Side-chain preferences of a nanobody against the small subunit of nitrite reductase

A surface that mixes exposed hydrocarbon with charges of both signs sets a binder two tasks: covering the nonpolar patches, and compensating the polar groups that lose water in the process. The site examined here, on the small subunit of a gammaproteobacterial NAD(P)H nitrite reductase, posed both across valine-rich strands and their neighbouring loops. All structures and effects on binding described below were computed, and none was measured.

The target sequence was: MQRVCELSDLAPNSGVCALINNVQVAIFQLVDSKSQTSVYALSNWDPIGKANVMYRGLIGSISDEPVICSPLYKQHYSLVTGRCFESEEMHLSVYRCVVENQHVFVGLADAATFAA

The starting nanobody was: EVQLVESGGGVVQPGGSLRLSCAASGFIFFYYVMYWYRQAAGIERELIASILLYNSTKYVDSVKGRFTISRDNSENTMYLQMNSLRAEDTGLYYCASELLAAGENSTEPNFYWGQGTLVTVSS

Structure prediction before any mutation:
Amino acid sequence: MQRVCELSDLAPNSGVCALINNVQVAIFQLVDSKSQTSVYALSNWDPIGKANVMYRGLIGSISDEPVICSPLYKQHYSLVTGRCFESEEMHLSVYRCVVENQHVFVGLADAATFAA
Amino acid sequence: EVQLVESGGGVVQPGGSLRLSCAASGFIFFYYVMYWYRQAAGIERELIASILLYNSTKYVDSVKGRFTISRDNSENTMYLQMNSLRAEDTGLYYCASELLAAGENSTEPNFYWGQGTLVTVSS
Repeated sequence: MQRVCELSDLAPNSGVCALINNVQVAIFQLVDSKSQTSVYALSNWDPIGKANVMYRGLIGSISDEPVICSPLYKQHYSLVTGRCFESEEMHLSVYRCVVENQHVFVGLADAATFAA
Repeated sequence: EVQLVESGGGVVQPGGSLRLSCAASGFIFFYYVMYWYRQAAGIERELIASILLYNSTKYVDSVKGRFTISRDNSENTMYLQMNSLRAEDTGLYYCASELLAAGENSTEPNFYWGQGTLVTVSS
């Protein structure tokens, strides 16, 4: 896990791009109606649009699932799973993203690691 | 309320097979990375297999080629097919789930555990 920024560096319901170990990561903060914050980290690469643009997308919801709408071709990716709603074959990588003591941490591992 | 319930453990001879199941409830199953861990007596709990959000699988070296993790999202169930079992595979087998995203100071765990199912491989 790498410390990326303070939570206050993220505007509510918006995204930023960070470079983590040479990987472009789109990081989003959502604040719900109960003022509870969720953070999400996904690949910035839009595999349909073939460009690193996901942090600029529009945040929305489909059937209570939070989504990001690509700025290029308007397809929707789940912030939770990275699934594309319009194309079963396409998805974004989802990374670990946590907040501890007002700091945002991101890990590029997409699963728990085996013991050496 | 999240629940993970393992089943399918039992006693089997070396070289035999078992299929473990993990029934999940209380969360949206396909949002989660799913895991199998095992714990032999006197040893720390060990991650042995994982199945990722798009059914990519990873295994610890000691079980590669013998164990197969799978999931059925329509049944909210994960499986572990264990073949060519060895005495060293004896232990408690736990399923676990992980949601990768987290909120600030969340009171909800991002990582859940089942209670375990016992597998005994005896000669």

Residues were numbered sequentially along each chain, without an antibody numbering scheme. Each mutant carried one swap and was compared with the running best, initially the starting nanobody.

The first swap was Y to R at position 54, in CDR2, where tyrosine had hydrogen-bonded to the backbone of target T81 and R83 and rested against T81 and H91. The mutant scored below the running best. It could not be placed reliably, although repulsion from target R83 was one plausible cause.

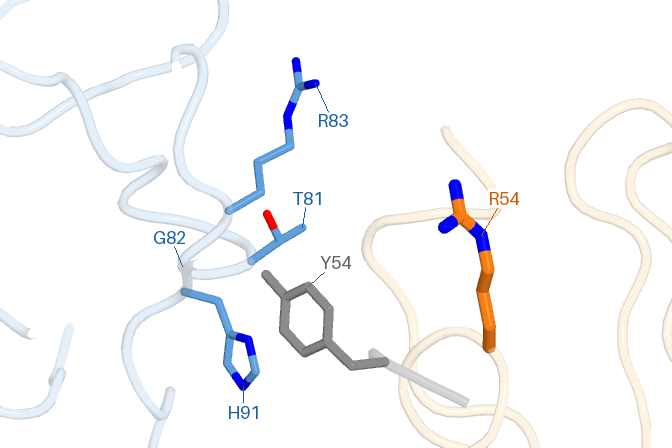
Y to R at position 54, with the old side chain gray, the new one orange and target T81, R83 and H91 blue. Dashes in these pictures mark polar contacts in a single prediction; the text follows the consensus of the predictions, so the two can differ.

In CDR1, Y to L at position 31 replaced a ring that lay against target E65, V80 and T81 and hydrogen-bonded to E65. This design scored far below the running best and had no dependable pose. Leucine probably lacked the reach, flat face or hydroxyl that suited this spot.

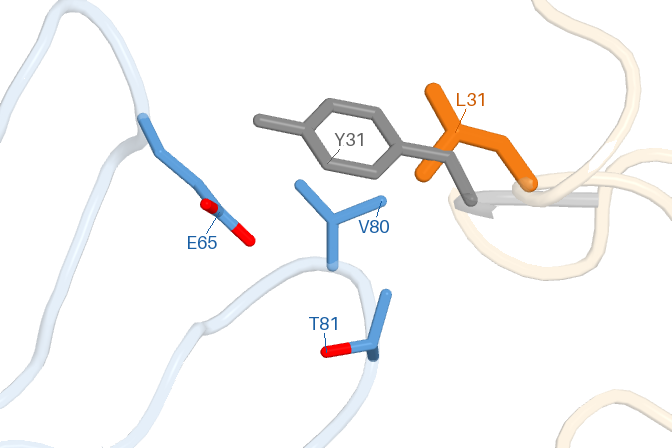
Y to L at position 31, beside target E65, V80 and T81.

Y to T at position 31 put a small alcohol in place of the same tyrosine and its bond to target E65. It scored far below the running best, with its placement uncertain. A hydroxyl so close to the backbone apparently could not stand in for that of tyrosine.

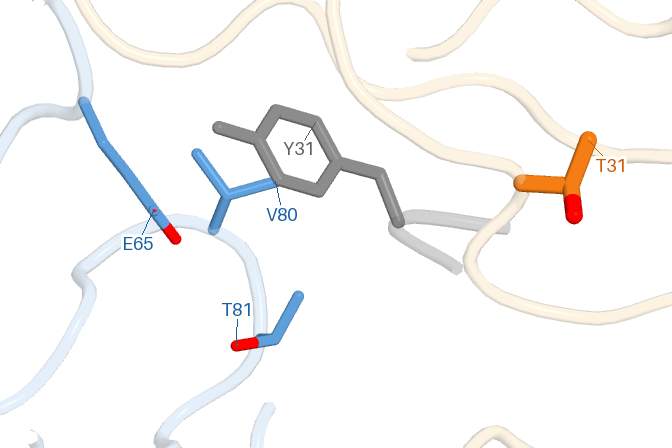
Y to T at position 31, with target E65, V80 and T81.

F to W at position 30 enlarged a CDR1 ring that contacted target T81 and R83. The result was about level with the running best, which was retained. Tryptophan only grazed T81, and hydrogen bonds from binder Y31 to target E65 and binder Y54 to target R83 disappeared. A new contact between binder L100 and target D110 may have offset those losses.

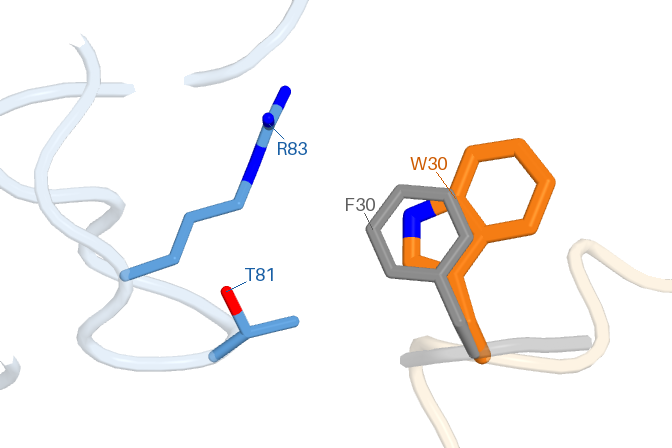
F to W at position 30, near target T81 and R83.

Y to R at position 31 introduced a positive charge where tyrosine had met target E65, V80 and T81. The mutant scored far below the running best. No trustworthy complex emerged, suggesting that a possible pairing with E65 could not make up for the ring.

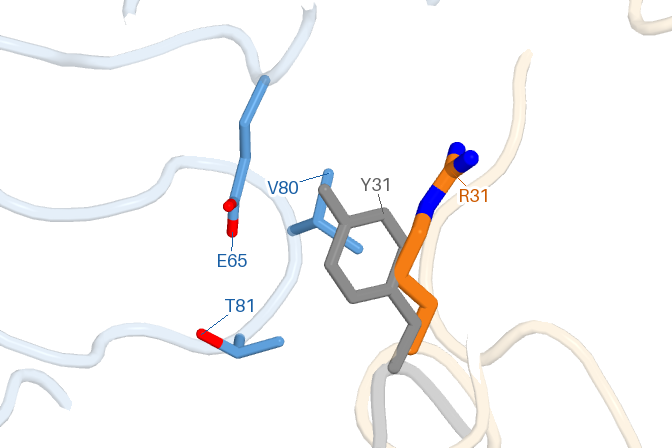
Y to R at position 31, alongside target E65, V80 and T81.

Y to I at position 59 altered a CDR2 residue that only brushed target F114. This mutant scored far below the running best and lacked a reliable pose. So slight a contact did not explain the loss; the tyrosine may have supported the nanobody's own fold.

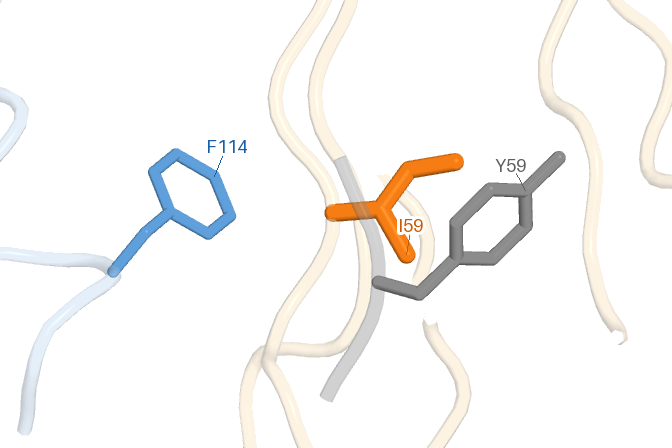
Y to I at position 59, with target F114.

In CDR3, E to I at position 104 replaced a glutamate that touched target L7 and V99, hydrogen-bonded to Q102 and paired through its backbone with T37. The mutant scored above the running best and took its place. Isoleucine kept the backbone bond and both nonpolar contacts, gave up Q102 and added packing against T37. Branched hydrocarbon probably suited this patch better than a carboxylate, which is costly to remove from water. Elsewhere, binder Y35 gained a hydrogen bond to target R96, while binder Y31 and A102 lost theirs to target E65 and C97, respectively.

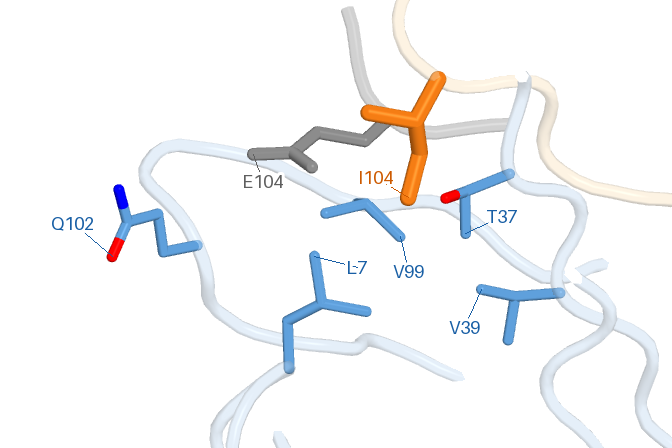
E to I at position 104, among target L7, T37, V39, V99 and Q102.

F to R at position 30 exchanged a ring that by then touched only target T81. Scoring above the running best, this swap was carried forward with I104. Arginine formed a salt bridge with target E65, which presumably outweighed its closeness to the positive target R83. Binder Y35 and L47 also gained contacts with target A112.

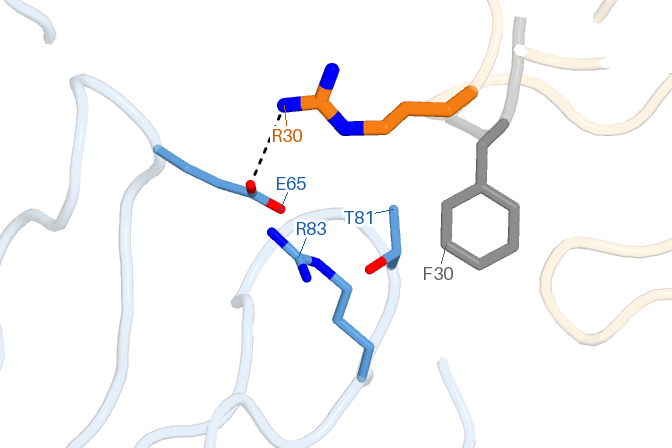
F to R at position 30, with target E65, T81 and R83.

E to R at position 98 reversed the charge of a CDR3 residue that formed a salt bridge with target R96. The design scored below the running best. The new arginine lay against R96, so attraction had likely given way to repulsion, and binder Y35 lost its bond to the backbone of target A112.

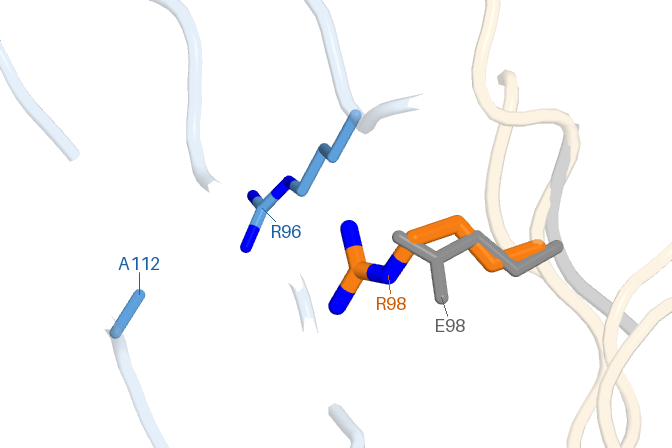
E to R at position 98, with target R96 and A112.

L to H at position 52 changed a CDR2 leucine resting on target D110 and A111. It scored about the same as the running best and was not kept. Histidine made only glancing contact with target V94, and binder Y35 lost contacts with target A111 and A112, which suggested that this edge contributed little.

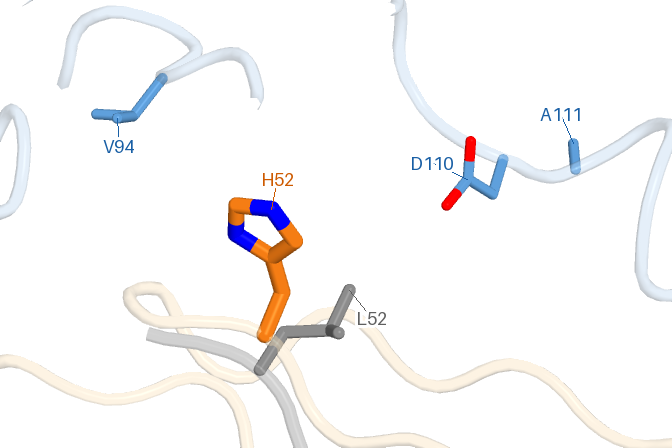
L to H at position 52, near target V94, D110 and A111.

Y to D at position 54 removed a tyrosine that still bonded to the backbone of target T81 and leaned on H91. This mutant scored above the running best and succeeded it. Aspartate both touched and hydrogen-bonded to H91, while binder L52 lost its contacts with target D110 and A111, and binder Y35 its bond to target A112. A smaller polar group seemed to fit better beside the histidine.

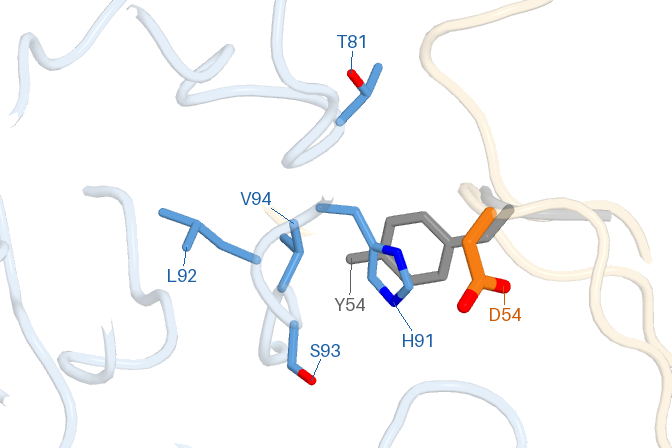
Y to D at position 54, beside target T81, H91 and V94.

S to N at position 50 enlarged a CDR2 residue with no consistent target partner. The outcome was a score below the running best. Asparagine scarcely reached target A112, and binder K58 gained a salt bridge with target D110, so the contacts left the decline unexplained.

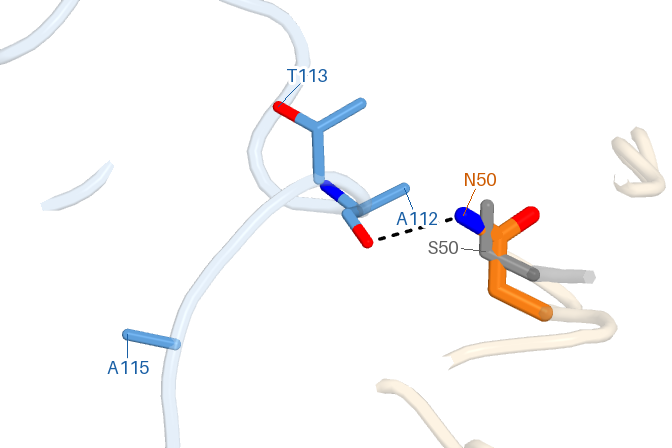
S to N at position 50, with target A112, T113 and A115.

D to Q at position 54 substituted a longer, neutral amide for the aspartate bonded to target H91. The two designs scored about equally, and aspartate stayed. Glutamine touched H91 and bonded to the backbone of target T81, while binder Y35, L52 and K58 recovered contacts with target A112, A111 and D110. A negative charge therefore appeared unnecessary here.

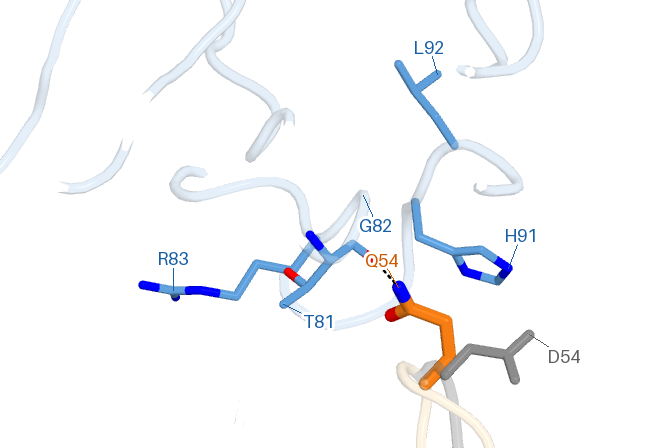
D to Q at position 54, near target T81, R83 and H91.

Y to L at position 31 was then repeated in the updated nanobody, where tyrosine contacted target E65 and V80 without a hydrogen bond. It scored far below the running best, again with no credible placement. Because that bond was already absent, the ring itself was probably what mattered.

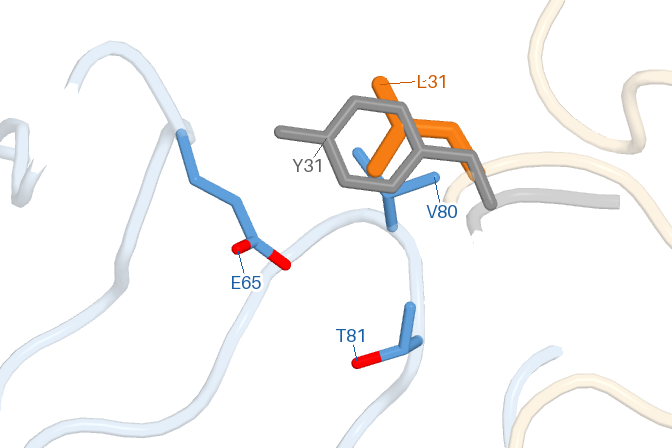
Y to L at position 31, shown with target E65, V80 and T81.

E to D at position 98 shortened by one carbon the acid that lay against target R96 and formed a salt bridge with it. The mutant scored far below the running best, and its position on the target was uncertain. Since the charge was unchanged, the reach or geometry of glutamate was probably important.

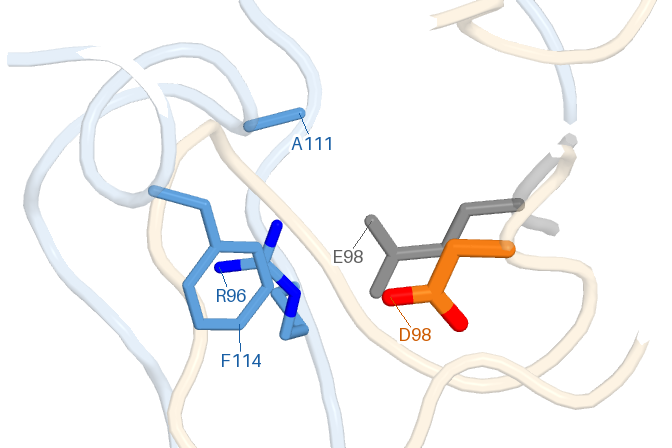
E to D at position 98, with target R96, A111 and F114.

Y to K at position 31 offered a flexible, positive chain in place of the ring against target E65 and V80. Lysine scored far below the running best and left the pose unresolved. As with arginine, complementary charge seemed a poor substitute for aromatic packing.

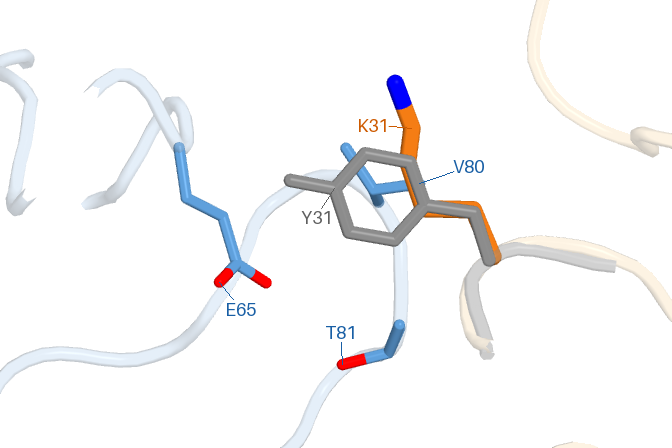
Y to K at position 31, beside target E65, V80 and T81.

The best design overall combined E to I at position 104, F to R at position 30 and Y to D at position 54. It scored far above the starting nanobody, and its interface was predicted with moderate confidence.

Its sequence was: EVQLVESGGGVVQPGGSLRLSCAASGFIFRYYVMYWYRQAAGIERELIASILLDNSTKYVDSVKGRFTISRDNSENTMYLQMNSLRAEDTGLYYCASELLAAGINSTEPNFYWGQGTLVTVSS

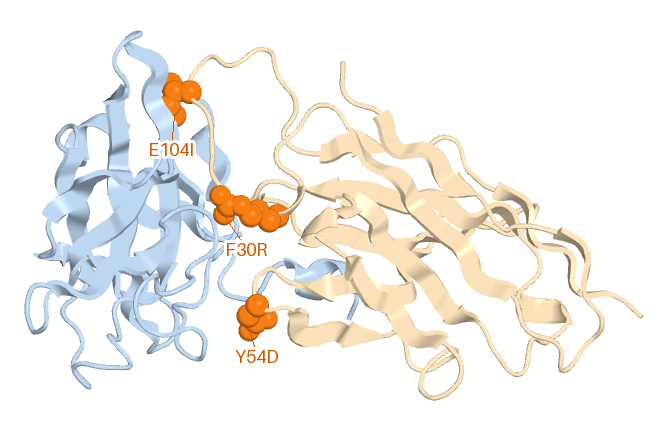
The final complex, with the target pale blue, the binder pale orange and binder side chains R30, D54 and I104 as orange spheres.

Taken together, the predictions favored a CDR3 running along the target's strands, with binder L100, A102 and I104 making backbone hydrogen bonds and covering valines. Position 104 preferred branched hydrocarbon to an acid, whereas position 98 called for glutamate opposite target R96. In CDR1, the favored pair was tyrosine at 31, against target E65 and V80, and arginine at 30, supplying the charge partner for E65. Position 54 suited aspartate or glutamine beside target H91. The predictions argued against nonaromatic replacements for binder Y31, a shorter or oppositely charged residue at 98 and arginine at 54. They also disfavored isoleucine at 59 and asparagine at 50, although the original residues there had little or no contact with the target.